Q: The target is a DUF7704 domain-containing protein from Pleosporales, possibly just one domain of it: MTPSYTRIPNFYRLFFTYLDPLICVWGASMDFFLPSLVLSSHIPSPPVPDQGHIMVLTQRGGGMLDFGIVSAVLLRYTDDVNIWSIVQVACLTVDLAYYWSAWRVLGGQGRLSPGAWRAEDWASLGITVFAGAVRAAFLMGVGFGKEEGVKGVKGVKRQ

The starting binder is a nanobody: QVQLVESGGGSVQPGESLRLSCQASGRIFSFIRWAWYRQAPGKQRELVARIDEDGDAEYGDSAWGRFTISRDNTRNTVYLQMTSLNVEDTAVYYCNGLQKGIIPFRGDFSYWGRGTQVTVSS

Backbone model:
């Protein structure tokens, strides 16, 4: 029987060290420089950004850069599956907060039905749901190699 | 990617000794258990020795009294000192490392080397 290695599948490596950080940087850039566009993601005819919007989105953009740096740099630095898992749990809390905010905003607009969703709604939800699904799959071990069936140990003795 | 690399295999005569080494490559903290397994042609893989994080070693029947497992956590390496080798010890020797998982529903992670050939013949 040939042994196999347990390793992080290349899909997760590519997604979490390249794609997810790029999404974070892109999102942060919009938070910093395009608040009207950010507000329009789930609000048709959004309000003109006020000082409260600028303050909160600037801080949210900083948070997105934080996760982007951790995902791009720390996950290239180490292959420790436990460290990777901690990063995904942390990022998943941000995804959950997003789903809650979308539920509150779309619900207040009477637009929870997918038939009422604009392209902007589908794009934002779709990207975030996909990323959240990838994190959940990683945490559940989807796509990792199985440990070879270990044959029964005969006569294990302490020395 | 994490990879276990065995070394020290080769051909020896009966009664001689060999020392196998296995080192984890990649950025991994430590294993809670190291083990050596072997697989002779036509036979199932069998445990040779294992050593836990406290340094407590356990040996299979075929290795007891002749082989010694040890670990060096600073080099992330496990060793197998084999003495009084005989022809029945001819096999491919594989190292194995177990990393404790911190996600409650997922369990621990096992890593395997590619194996190193040990041949004992006169």
């Amino acid at each position: 029987m040939t042994p196999s290695y347990t390793r992080i599948p290349n899909f997760y490596r590519l997604f979490f060290t390249y794609l997810d950080p790029l999404i974070c940087v892109w999102g942060a850039s919009m938070d910093f420089f395009l608040p009207s566009l950010v507000l329009s993601s789930h609000i048709p005819s959004p309000p003109v950004p006020d000082q409260g919007h600028i303050m909160v989105l600037t801080q949210r953009g900083g948070g997105m850069l934080d996760f982007g740096i951790v995902s791009a740099v720390l996950l290239r630095y180490t292959d420790d599956v436990n460290i990777w898992s901690i990063v995904q749990v942390a990022c998943l809390t941000v995804d959950l907060a997003y789903y809650w905010s979308a539920w509150r905003v779309l619900g207040g607009q009477g637009r929870l039905s997918p038939g009422a969703w604009r392209a902007e709604d589908w794009a934002s939800l779709g990207i975030t749901v996909f990323a959240g699904a990838v994190r959940a799959a990683f945490l559940m071990g989807v796509g990792f190699g199985k440990e070879e069936g270990v044959k029964g140990v005969k006569g294990v003795k302490r020395q | 990617q994490v990879q276990l690399v065995e070394s020290g295999g080769g051909s020896v005569q009966p009664g001689e000794s060999l020392r196998l080494s296995c080192q984890a490559s990649g950025r991994i903290f430590s294993f809670i258990r190291w083990a050596w397994y072997r697989q002779a042609p036509g036979k199932q893989r069998e445990l040779v020795a294992r050593i836990d994080e406290d340094g407590d070693a356990e040996y299979g029947d075929s290795a007891w009294g002749r082989f010694t497992i040890s670990r060096d956590n600073t080099r992330n390496t496990v060793y197998l000192q084999m003495t009084s080798l005989n022809v029945e010890d001819t096999a491919v020797y594989y190292c194995n490392g177990l990393q404790k998982g911190i996600i409650p529903f997922r369990g621990d992670f096992s890593y395997w080397g590619r194996g190193t050939q040990v041949t004992v013949s006169s």

Where is the site?

A: It spans target helices around V81 to V89 and F138 to M140, nearby loops and both ends of the chain. Numbering is sequential along each chain, with no antibody scheme. All structures and binding outcomes here are computed, not measured. The starting nanobody, our first incumbent, has no reliably predicted placement on the target.

Q: With E to S at position 53, I to F at 103 and F to R at 105, would the binder hold on more firmly?

A: No, less firmly, by prediction. Position 53 lies in CDR2 and the others in CDR3. Neither design docks convincingly, so contacts cannot explain the drop.

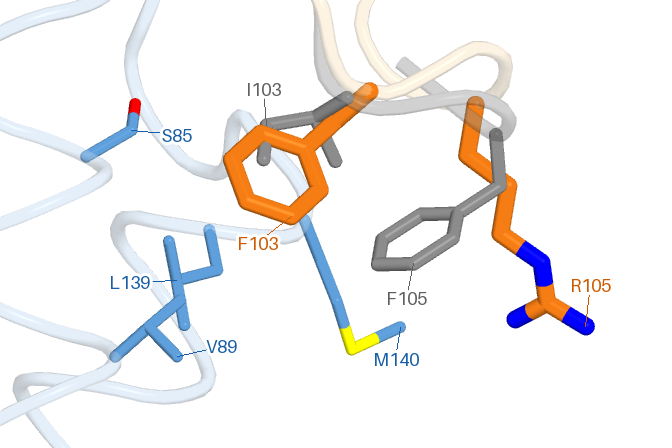
I to F at 103 and F to R at 105 near target S85, V89, L139 and M140, with old side chains gray, new ones orange and target residues blue. Only one of the repeated predictions is pictured each time, with dashes for its possible hydrogen bonds; a bond that most other predictions lack is treated as absent in the text.

Q: Is Y to H at position 59, with R to S at 106, expected to keep, gain or lose binding?

A: Likely to keep it about level. CDR2 gets a smaller ring and CDR3 loses a positive charge, but the placement stays uncertain.

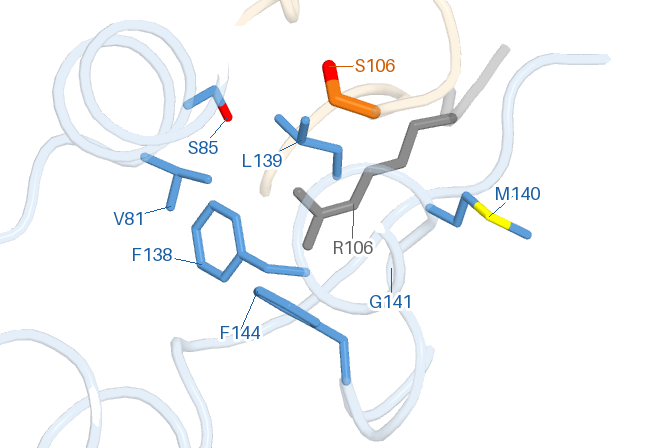
R to S at 106 near target M140, G141 and F144.

Q: Would R to Y at position 27, with F to I at 109, mature affinity?

A: No, predicted affinity stays flat. CDR1 gains an aromatic ring and CDR3 loses one, with no dependable interface emerging.

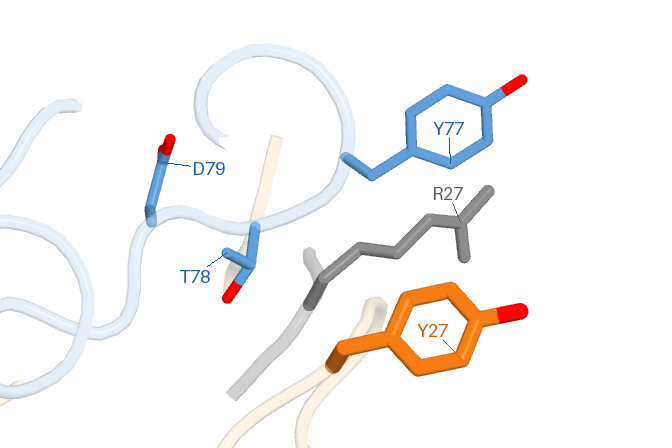
R to Y at 27 near target Y77, T78 and D79.

Q: Does I to P at position 102, with I to L at 103, give better affinity than the incumbent's?

A: No, poorer predicted affinity. Proline restricts the backbone and removes its hydrogen-bond donor, which might hamper CDR3, though neither model is reliable enough to tell.

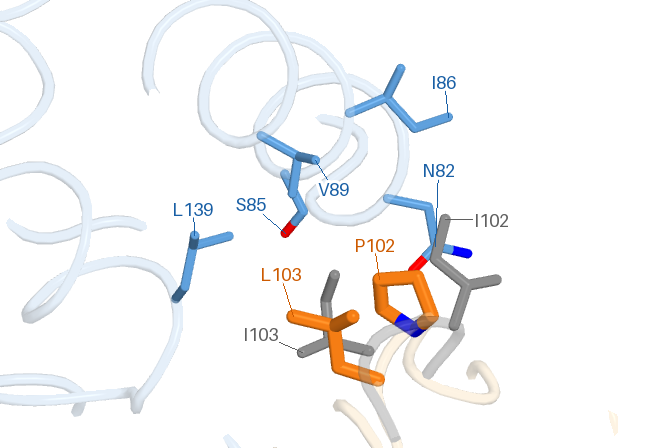
I to P at 102 and I to L at 103 near target N82, I86 and V89.

Q: Is Y to H at position 59, with I to M at 103, an upgrade?

A: No, more of a predicted sidegrade. Methionine keeps this CDR3 position greasy and adds flexibility, but docking remains unresolved.

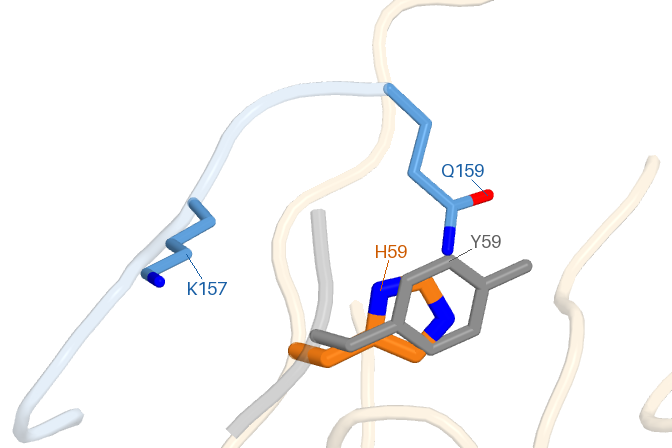
Y to H at 59 near target K157 and Q159.

Q: Would R to K at position 27 and F to Y at 105 make the grip firmer?

A: No, the predicted grip is about the same. These conservative mutations preserve a CDR1 charge and a CDR3 ring, and the binder still finds no clear seat. The starting design remains the incumbent.

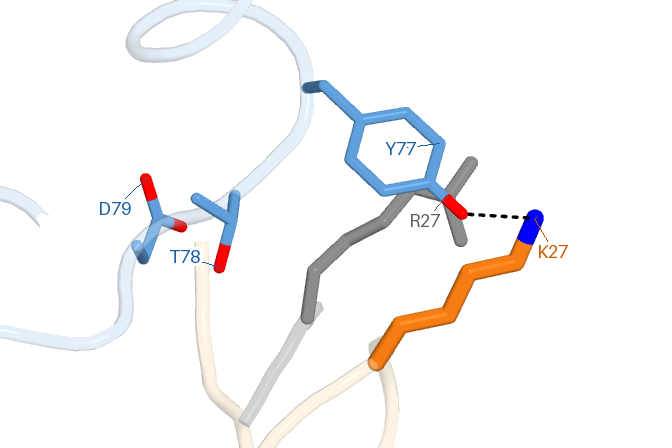
R to K at 27 near target Y77, T78 and D79.

Q: What is expected from F to S at position 29 with I to F at 103?

A: A likely gain in binding, and this mutant becomes the incumbent. A credible complex appears, with CDR3's F103 resting against target S85, I86 and V89, and CDR1's S29 grazing target D80. A broad ring plausibly suits that largely nonpolar helix face, while a small polar residue suits the aspartate. F103 also featured in an earlier mutant that fared worse, so it cannot take sole credit.

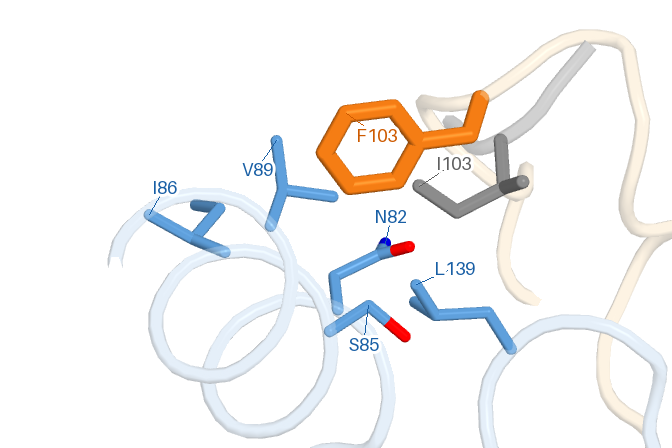
I to F at 103 beside target S85, I86 and V89.

Q: Would G to Y at position 101, with S to F at 110, count as affinity maturation?

A: Yes, predicted affinity matures, and both CDR3 mutations carry forward. Glycine only brushed target N82. Tyrosine lies against target V81 and S85, hydrogen-bonding to S85 and the L139 backbone, so it links two helices. F110 gives up serine's hydrogen bond to target E147 and only skims that residue.

Elsewhere, binder F105 and R106 gain contact with target M140, and binder W112 with target E147, while binder D56 loses its salt bridge to target R158. Tyrosine looks the likelier contributor, though it is not isolated.

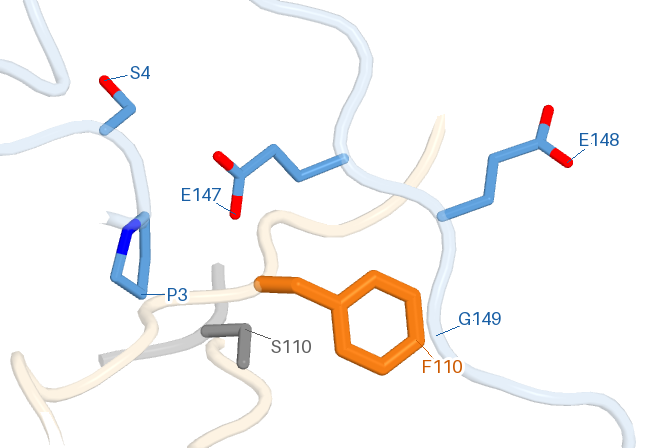
S to F at 110 near target P3, S4 and E147.

Q: Do S to G at position 29, Y to L at 101 and Y to W at 111 beat the incumbent's affinity?

A: No, predicted affinity is far poorer, and the docking becomes unreliable. In the incumbent, S29 hydrogen-bonds to target D80, Y101 bridges the helices, and Y111 in CDR3 just reaches target V81. Neither glycine nor leucine offers a hydroxyl, which may explain the loss.

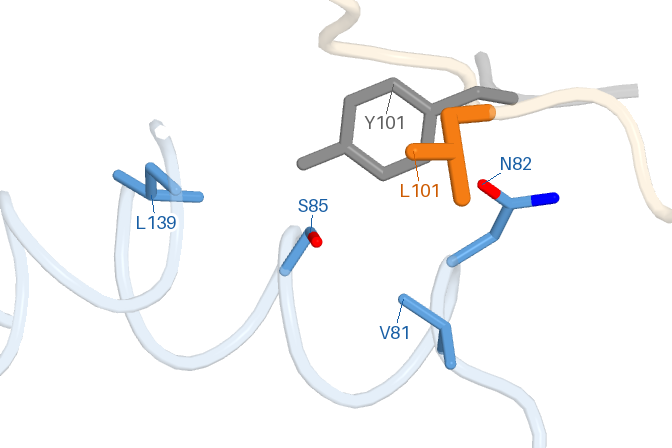
Y to L at 101 near target V81, S85 and L139.

Q: Is A to R at position 57, with F to G at 103 and Y to S at 111, an upgrade?

A: No, a large predicted downgrade, with no trustworthy complex left. Glycine removes the ring covering target S85, I86 and V89, a plausible cause. But serine also strips the ring from 111, and arginine adds positive charge where CDR2's alanine brushed target K157 and R158.

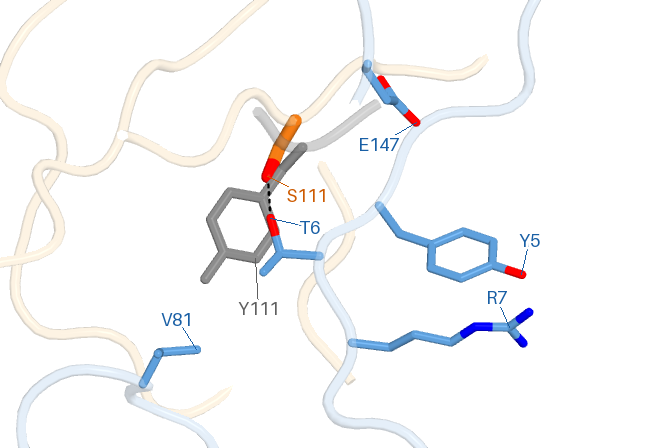
Y to S at 111 near target T6, V81 and E147.

Q: With R to K at position 50 and I to Y at 102, would the binder hold more firmly?

A: No, far less firmly in the prediction, which loses its defined placement. R50 in CDR2 had no consistent target contact. I102 nestled against target N82 and I86, its backbone hydrogen-bonding to N82. Tyrosine may be too bulky there, although an indirect effect from 50 remains possible.

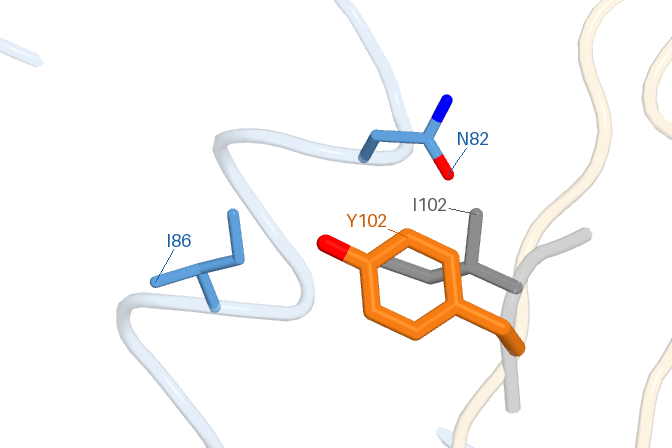
I to Y at 102 near target N82 and I86.

Q: Should R to I at position 27, R to L at 50 and Y to W at 111 keep, gain or lose binding?

A: Likely to keep it, so the incumbent stays. R27 lay against target Y77 and hydrogen-bonded to Y77 and T78, whereas isoleucine merely grazes target D80. Binder Q1 also loses a hydrogen bond to target D79. Position 50 still lacks a regular partner, and W111 settles against target T6, perhaps offsetting the losses. Its tolerance here suggests that tryptophan was not the main problem when 29 and 101 changed with it.

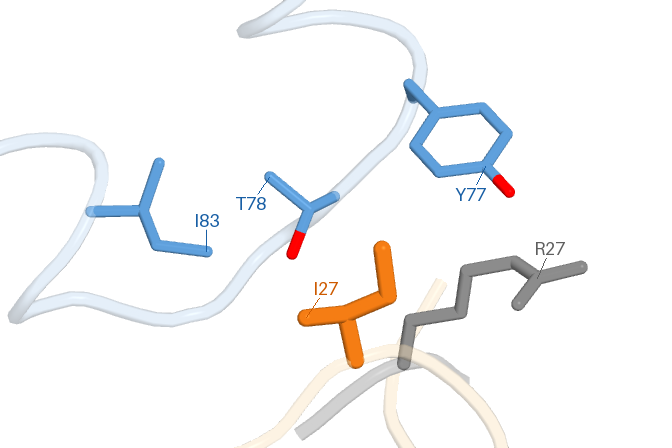
R to I at 27 near target Y77 and T78.

Q: Would E to L at position 58, with Y to M at 59, mature affinity?

A: No, computed affinity stays flat, and neither is kept. These CDR2 positions only skimmed the target's tail. Now L58 leans on target V156 and R158, while M59 pairs backbones with target K157 and contacts Q159. Binder A57 and I69 also engage target Q159, though binder S29 loses its backbone bond to target D80. Extra contacts on a probably flexible tail may be worth little.

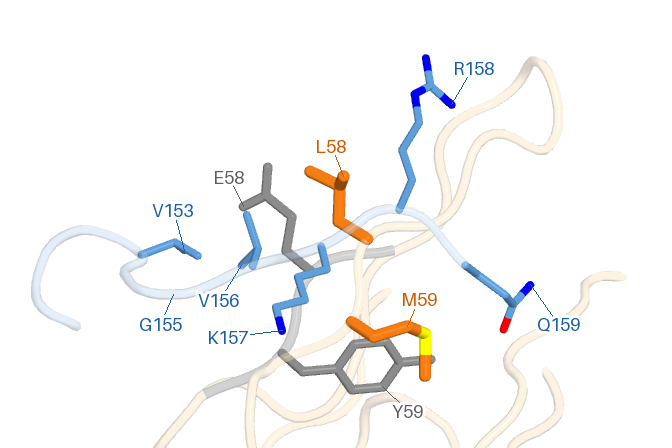
E to L at 58 and Y to M at 59 beside target V156 to Q159.

Q: Does E to S at position 53, with F to L at 109, improve on the incumbent's affinity?

A: Yes, predicted affinity is better, making this the incumbent. Neither residue at 53 keeps contact with the target. Leucine in CDR3 sits against target V81 as phenylalanine did, and the backbone of neighboring F110 gains a hydrogen bond to target T6. The smaller side chain may let the loop settle closer, though removing the charge at 53 could also matter.

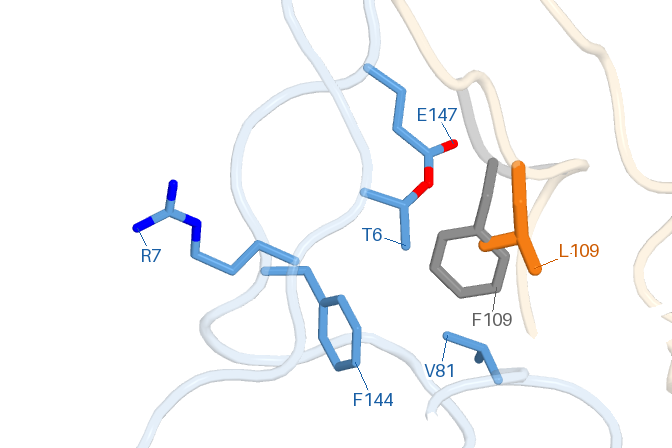
F to L at 109 near target T6 and V81.

Q: Is Y to G at position 101, with F to I at 103, an upgrade?

A: No, a steep predicted downgrade. Restoring these starting residues removes tyrosine's bridge, leaving glycine brushing target N82. Isoleucine meets target S85 and L139 but misses I86 and V89. Binder F110 loses its backbone pairing with target T6, and a new bond from binder R106 to the target F138 backbone does not compensate. The rings appear important, at least as a pair.

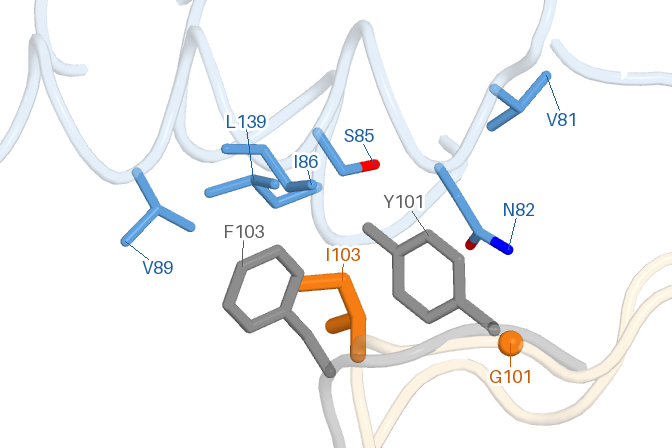
Y to G at 101 and F to I at 103 near target S85, I86, V89 and L139.

Q: Would R to S at position 106 and Y to R at 111 tighten the hold?

A: No, the modelled hold is much weaker and the placement becomes uncertain. R106 stretched along target M140, G141 and F144, a span serine cannot cover, and Y111 rested on target T6. Either loss could matter. Serine at 106 looked harmless earlier, but that design had no defined interface to lose.

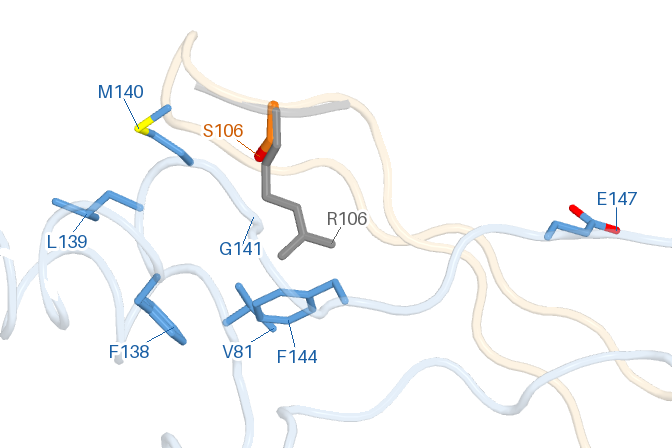
R to S at 106 near target M140, G141 and F144.

Q: What is expected from I to N at position 32, D to T at 52 and F to L at 105?

A: Likely to gain binding, and all three carry forward. Positions 32 in CDR1 and 52 in CDR2 have no lasting target contact before or after. In CDR3, phenylalanine touched target L139 and M140, while leucine keeps only L139. The contacts do not explain the gain.

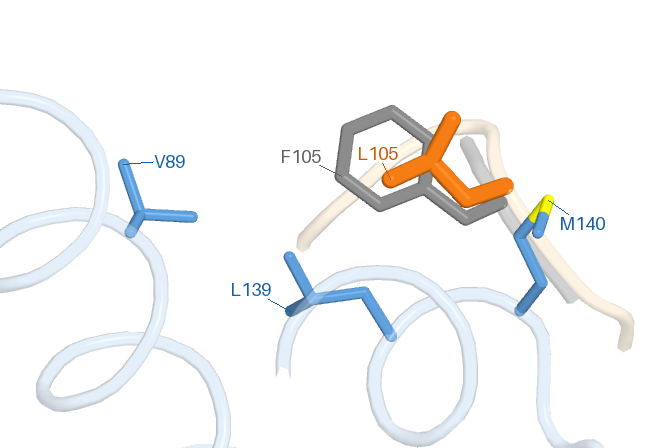
F to L at 105 near target L139 and M140.

Q: Would Y to G at position 101, L to P at 105 and F to S at 110 mature affinity?

A: No, predicted affinity erodes sharply. Glycine again forfeits the bridge between helices, and proline contacts target M140 instead of L139. S110 hydrogen-bonds to target E147 and keeps one link to T6, but loses the backbone pairing there. Binder F103 slips off target I86, and binder W112 off target P3. Every mutant that removes Y101 fares far worse, though always with other mutations alongside.

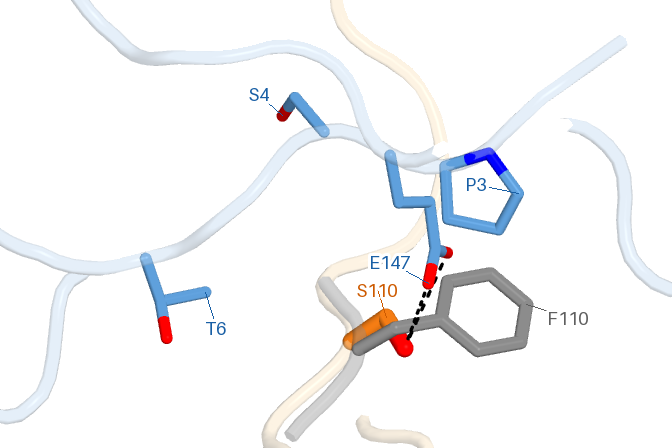
F to S at 110 near target T6 and E147.

Q: Which design is best overall?

A: The incumbent with S29, N32, T52, S53, Y101, F103, L105, L109 and F110, which has a confidently modelled interface and far better predicted binding than the start: QVQLVESGGGSVQPGESLRLSCQASGRISSFNRWAWYRQAPGKQRELVARITSDGDAEYGDSAWGRFTISRDNTRNTVYLQMTSLNVEDTAVYYCNGLQKYIFPLRGDLFYWGRGTQVTVSS

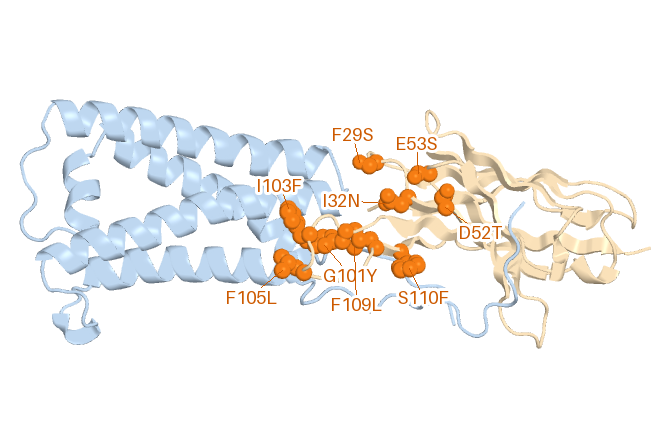
The whole final complex, with the target pale blue, the binder pale orange and side chains that differ from the start as orange spheres.

Q: What does this target want from a binder?

A: The predictions favor an interface led by CDR3. At 101 they favor tyrosine, with a ring for target V81 and S85 and a hydroxyl for hydrogen bonding between the helices. They favor isoleucine at 102 against target N82 and I86, and phenylalanine at 103 over target S85, I86, V89 and L139.

Around that core, they favor leucines at 105 and 109, a long arginine at 106 along target M140 to F144, and aromatics at 110 and 111, where the binder meets target T6. In CDR1, a small hydrogen-bonding serine at 29 suits target D80.

They disfavor mutants with glycine or leucine at 101, glycine at 103, proline or tyrosine at 102, or serine or arginine at 111, and show no net benefit from added tail contacts. Because the mutations came in groups, each single-position preference remains an inference.